Student: The target is a Bacteroidota protein containing an excinuclease ABC C subunit domain. Its sequence: MECFVYIIYSEKLDQFYKGQTQNIQKRIERHNAGSEKATKAGCPWRFIWSGQKDSRSEALLLENKLKNLSRKRLIQFMLKYSEGFATQNELLFIQKLS

The starting binder is a nanobody: QVQLVESGGGVVQAGGSLRLSCAASGSGYRILSMAWYRQAPGNVRRLVAAIDDADGSINYEDSVRGRFTISRDNAENTVSLQMNSLKPEDTAIYYCNVQYIDLRTRRRRQSWGQGTQVTVSS

Predicted starting complex, target first:
Amino acid sequence: MECFVYIIYSEKLDQFYKGQTQNIQKRIERHNAGSEKATKAGCPWRFIWSGQKDSRSEALLLENKLKNLSRKRLIQFMLKYSEGFATQNELLFIQKLS
Amino acid sequence: QVQLVESGGGVVQAGGSLRLSCAASGSGYRILSMAWYRQAPGNVRRLVAAIDDADGSINYEDSVRGRFTISRDNAENTVSLQMNSLKPEDTAIYYCNVQYIDLRTRRRRQSWGQGTQVTVSS
Repeated sequence: MECFVYIIYSEKLDQFYKGQTQNIQKRIERHNAGSEKATKAGCPWRFIWSGQKDSRSEALLLENKLKNLSRKRLIQFMLKYSEGFATQNELLFIQKLS
Repeated sequence: QVQLVESGGGVVQAGGSLRLSCAASGSGYRILSMAWYRQAPGNVRRLVAAIDDADGSINYEDSVRGRFTISRDNAENTVSLQMNSLKPEDTAIYYCNVQYIDLRTRRRRQSWGQGTQVTVSS
């Protein structure tokens, strides 16, 4: 029903991670609990951006697109779709990296 | 649907001041944040200042901190940007932005004003 694509950031690694979920809060809590092999090394993760899609297939398509973007293009994408930022503080943070 | 009406732009000399104002109207939404962006010629639109509705926190782009002040009148859903000590590099079209939840669909949306030109001559 609700399908989200999300982007989180690790200051420790200076890296973004892209995923999809039906529950952003629960998923990010799992990342930050160290329960996910792919993201354990980067804890703590900061929630940056999300987008809602009407279906899981649409969310998977966007997730795959974001995973294939360079860092520069990922930043440009988020700034273009700025309504997805968690707060304006995250927007300003990303804007400084552009 | 949110409608935004901007005012206050113009031409000023460097060192001068302007105050921008933007009123949000309409029904069926809950405001999440109100903000000012600007777009200089040949550049992308960039956030200048914002107020988050949930906790009232205020954020500024580094280049305007100390010179610009964003404020909001919650009773009238009006956001203002007081711009002091203006510089030629502040020349841009300034846009009011509101992010909101559409109460019918529960989806996050945003709306933009029409833009108002600010020109700072040296």

Where does it sit?

Tutor: Mainly on the target's largely helical stretch from K80 to S98, and beside its Q52 and D54. Numbering runs sequentially along each chain, not by an antibody scheme. Every structure and outcome here is computed rather than measured.

Student: What does S33Y/N59F do?

Tutor: Predicted affinity rises sharply, and this mutant becomes the working design. In CDR1, serine's hydrogen bond to target Q88 gives way to tyrosine packing against it. In CDR2, position 59 shifts from target L92 to Q88 and N89. Broad rings may cover this helix better, though neither change can take the credit alone.

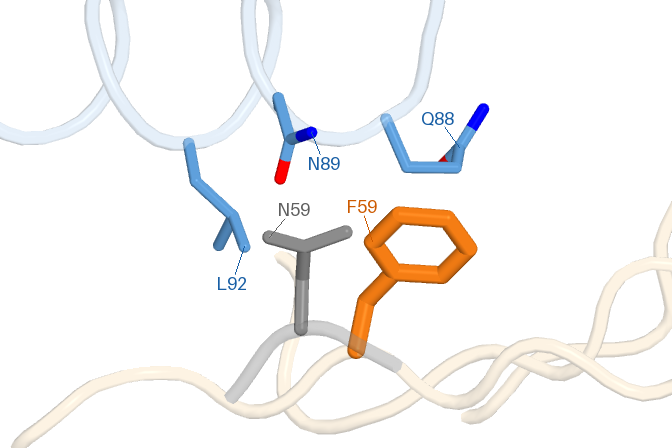
N59F beside target Q88, N89 and L92, with the old side chain gray, the new one orange and target residues blue. In every panel, a dashed line is a polar contact in that particular model; a bond that most other predictions lack is treated as absent in the text.

Student: And R109K, in CDR3?

Tutor: Predicted affinity is essentially unchanged, so the working design stays. Both positively charged side chains only graze target E83.

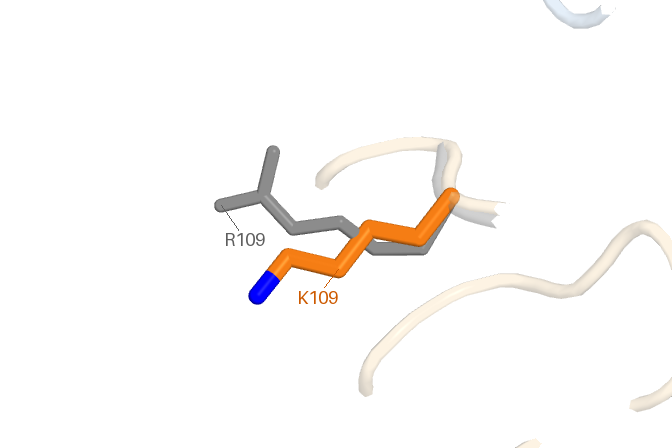
R109K, with no target residue close enough to be drawn.

Student: What about A50K, in CDR2?

Tutor: It is strongly disfavored by the calculation. Alanine rests against target Q88, whereas the mutant has no reliable placement on the target. A long, charged lysine probably cannot fit there, and A50 stays.

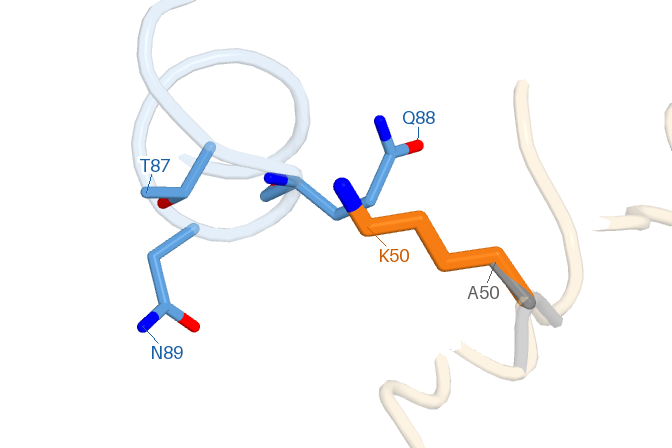
A50K laid onto the earlier design's pose, with target T87, Q88 and N89.

Student: How does Y33S/R109S fare?

Tutor: It is inferior by the score and is dropped. Position 33 trades packing on target Q88 for a hydrogen bond, while 109 loses its faint contact with target E83. Either change could be responsible.

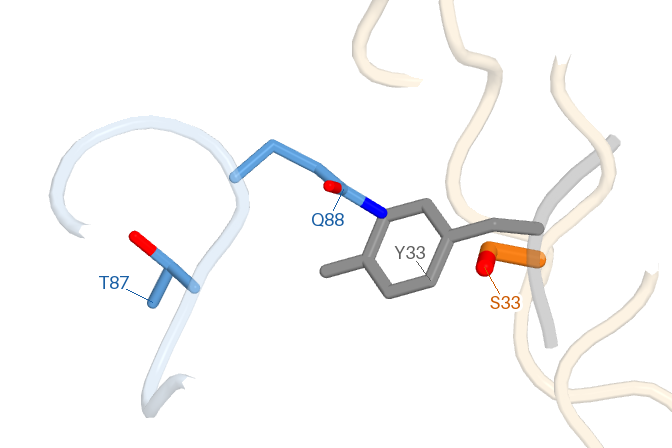
Y33S beside target T87 and Q88.

Student: What happens with Q99I, in CDR3?

Tutor: It is computed to be favorable and joins the working design. Like glutamine, isoleucine lies against target E83. Elsewhere in the loop, R108 now packs against that glutamate, and Q110 hydrogen-bonds to the backbone of target K80. The branched, nonpolar side chain may help seat CDR3.

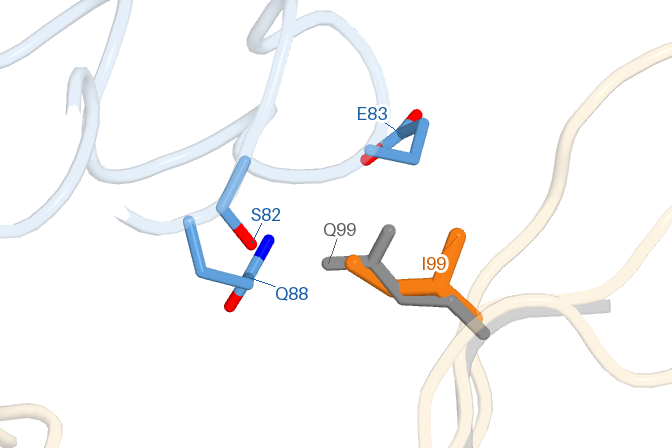
Q99I with target S82, E83 and Q88.

Student: And I58P/R109K?

Tutor: This mutant is superior by the score, and both changes are carried forward. The contacts don't explain it: CDR2 position 58 makes no lasting target contact before or after, and 109 still just brushes target E83. Since R109K was neutral earlier, proline may be stiffening CDR2, but it is not tested alone.

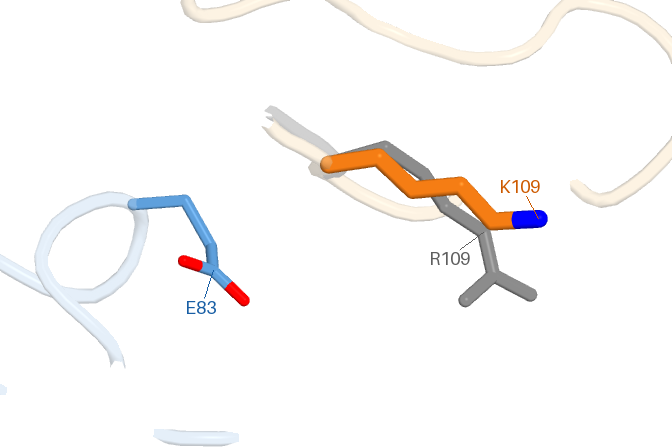
R109K near target E83.

Student: What does Y33R do?

Tutor: Predicted affinity falls, so Y33 stays. Arginine keeps the packing against target Q88 and even adds a hydrogen bond to it. Perhaps a flat ring suits this spot better than a flexible, charged chain that is costly to pull out of water.

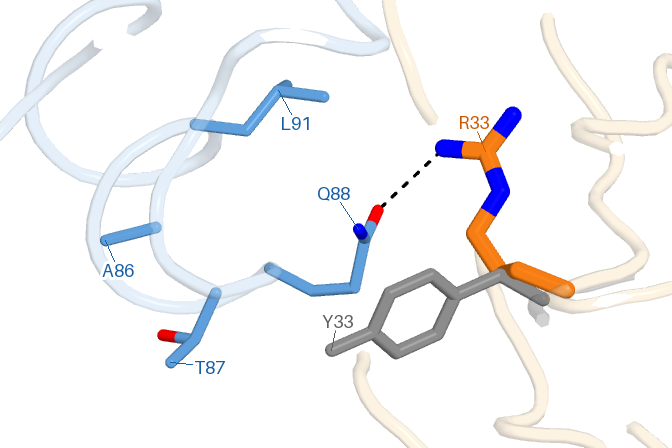
Y33R with target A86, T87, Q88 and L91.

Student: How about I99A?

Tutor: By the model, it is much less likely to bind and is set aside. Alanine hardly reaches target E83, where isoleucine packed. The binder's Y33 and Y37 gain hydrogen bonds to target S82, and its Q110 gains packing on target E83, but these apparently cannot replace the missing bulk.

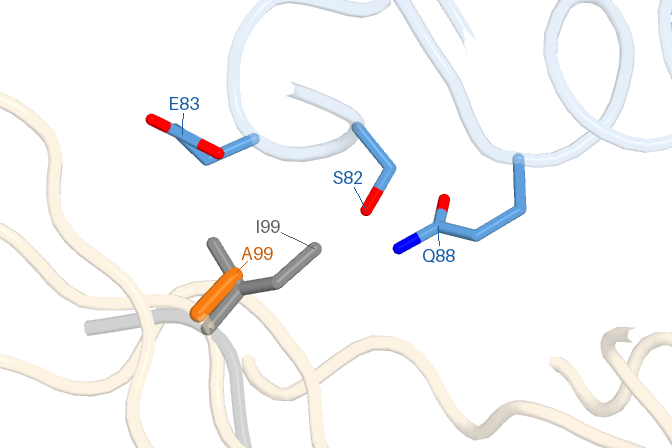
I99A with target S82, E83 and Q88.

Student: And Q110Y, in CDR3?

Tutor: It is computed to be highly unfavorable, so Q110 remains. Glutamine hydrogen-bonds to the target's K80 backbone, S82 and E83, whereas tyrosine only leans on E83. The binder also loses R107's bond to the target Q52 backbone and R108's packing on target E83. Glutamine's amide, both donor and acceptor, seems to anchor the loop.

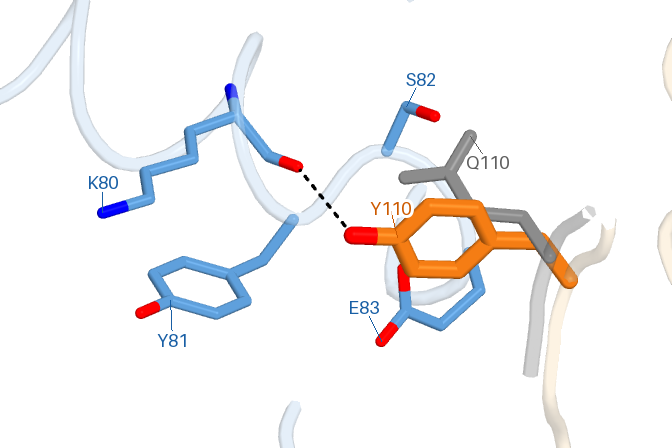
Q110Y beside target K80, Y81, S82 and E83.

Student: What comes of I99F?

Tutor: Predicted affinity falls steeply, and isoleucine is kept. Phenylalanine reaches target S82 and L91 as well as E83, but binder Q110 loses its bond to the target K80 backbone. The larger ring may nudge CDR3 out of place despite touching more of the target.

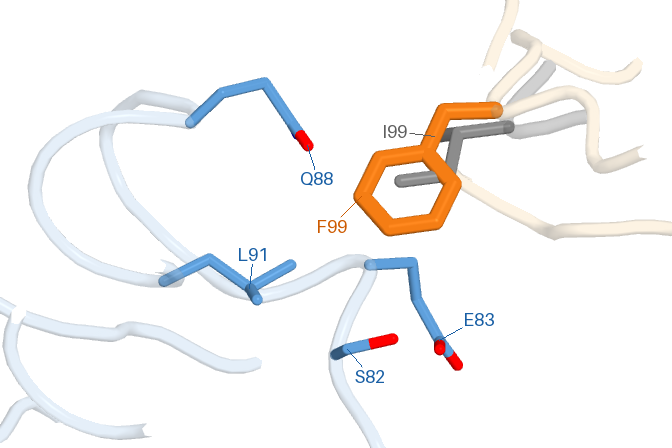
I99F with target S82, E83, Q88 and L91.

Student: What about R108N/K109N?

Tutor: It is far inferior by the score and is discarded. In the working design, R108 packs against target E83 and K109 skims it, but the mutant's position is too uncertain to assign contacts. Removing two positive charges near a glutamate could matter, though their effects can't be separated.

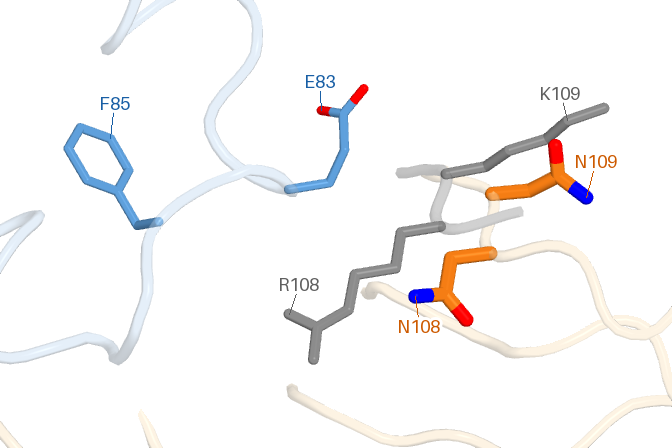
R108N/K109N laid onto the earlier design's pose, with target E83 and F85.

Student: And Y33S/K109E?

Tutor: The calculation strongly disfavors it, so neither change is kept. Serine again replaces ring packing on target Q88 with a hydrogen bond. E109, like lysine, scarcely meets target E83, but brings a like charge near it. Binder R108 stops packing on target E83, while binder Q110 starts to and loses its bond to the target K80 backbone. Both ring loss and repulsion may contribute.

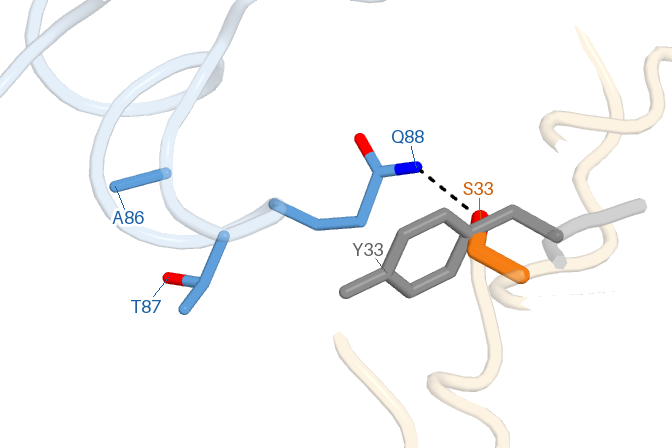
Y33S with target A86, T87 and Q88.

Student: What does R107A do, in CDR3?

Tutor: It makes the nanobody less likely to bind, by the model, so R107 stays. Arginine lies against target Q52, hydrogen-bonds to its backbone and forms a salt bridge with target D54. Short, neutral alanine keeps none of this, which probably explains the cost.

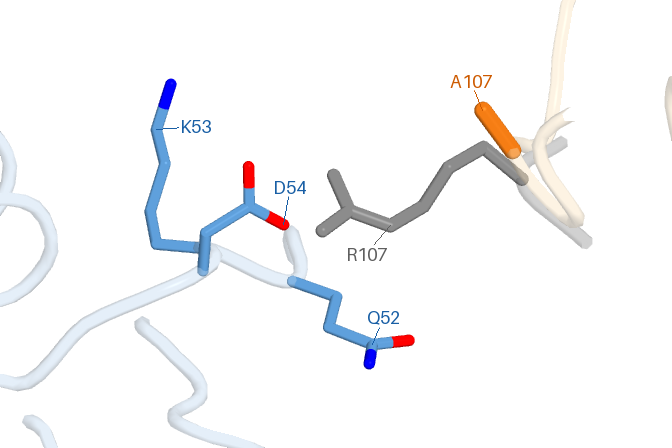
R107A beside target Q52, K53 and D54.

Student: How does F59P fare?

Tutor: It is computed to be unfavorable and is dropped. Proline touches target L92 instead of Q88 and N89, and binder R107 loses its bond to the target Q52 backbone. The cause may be the missing ring, or backbone strain from consecutive prolines.

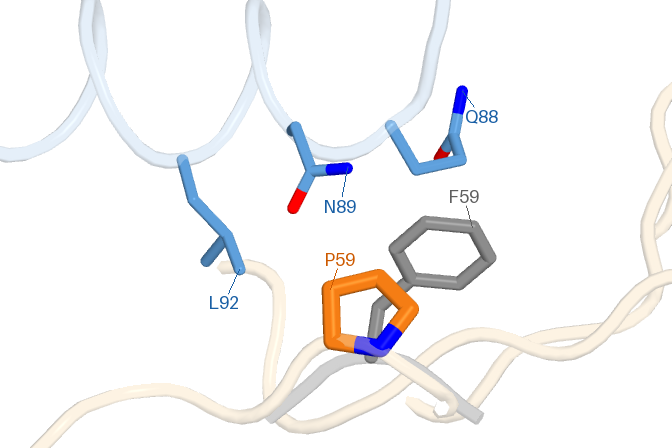
F59P with target Q88, N89 and L92.

Student: And Y33S/F59N?

Tutor: Predicted affinity falls a long way, so both rings stay. S33 makes only glancing contact with target Q88, N59 keeps target Q88 but loses N89, and binder R108 no longer packs on target E83. This reversal suggests that the aromatic pair still matters in the working design.

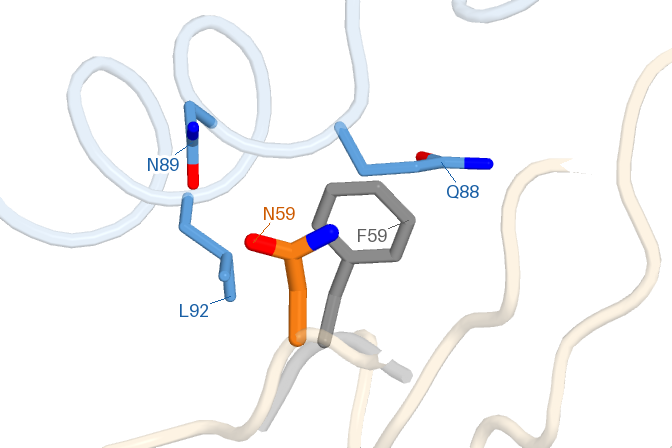
F59N with target Q88, N89 and L92.

Student: What about I99R?

Tutor: It is heavily disfavored by the calculation, and I99 remains. Isoleucine's packing on target E83 gives way to a complex with no dependable arrangement. Although arginine might pair with that glutamate, the position seems to need a medium-sized, nonpolar side chain, which also fits the glutamine, alanine and phenylalanine results.

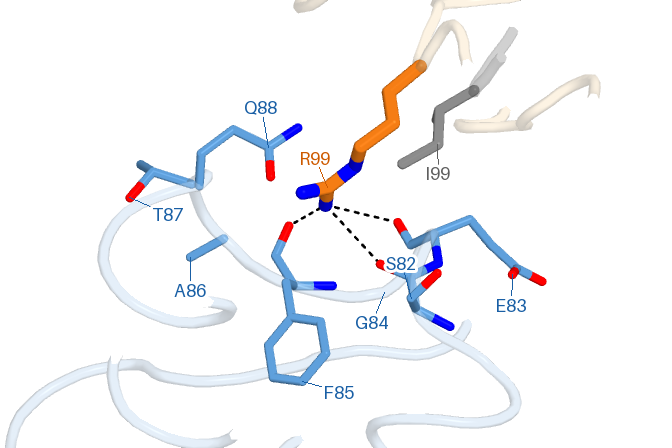
I99R beside the target stretch from S82 to Q88.

Student: Which design comes out best overall?

Tutor: The one carrying S33Y/I58P/N59F/Q99I/R109K. It is far superior to the start by the score, and its interface is confidently predicted. Its sequence: QVQLVESGGGVVQAGGSLRLSCAASGSGYRILYMAWYRQAPGNVRRLVAAIDDADGSPFYEDSVRGRFTISRDNAENTVSLQMNSLKPEDTAIYYCNVIYIDLRTRRRKQSWGQGTQVTVSS

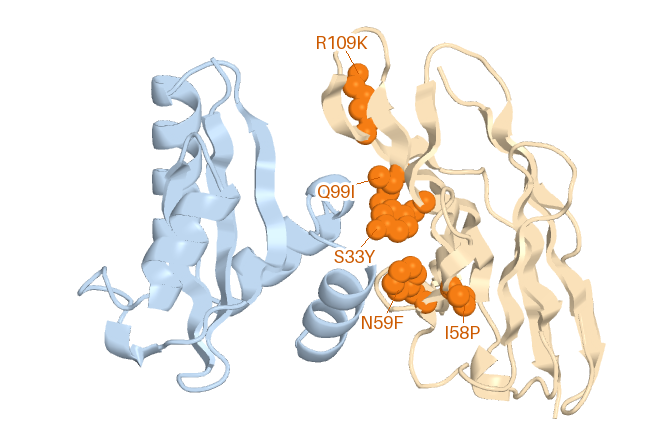
The whole final complex, target pale blue and binder pale orange, with side chains that differ from the start as orange spheres.

Student: So what does this target want from a binder?

Tutor: Around target Q88 and N89, the predictions favor aromatic rings at binder positions 33 and 59, with a small alanine at 50. Along target K80 to E83, they favor isoleucine at 99, a hydrogen-bonding glutamine at 110 and probably positive charge at 108 and 109. Arginine at 107 suits target Q52 and D54, and binder P58 may help indirectly. The framework's R46, L47, E61 and D62 also meet the target between L91 and S98, though no mutant tests them.

The predictions disfavor lysine at 50, replacing either ring, shrinking or enlarging 99, tyrosine at 110, and stripping positive charge from 107 or from 108 and 109 together. They reward a side chain that fits its place over one that simply adds contacts.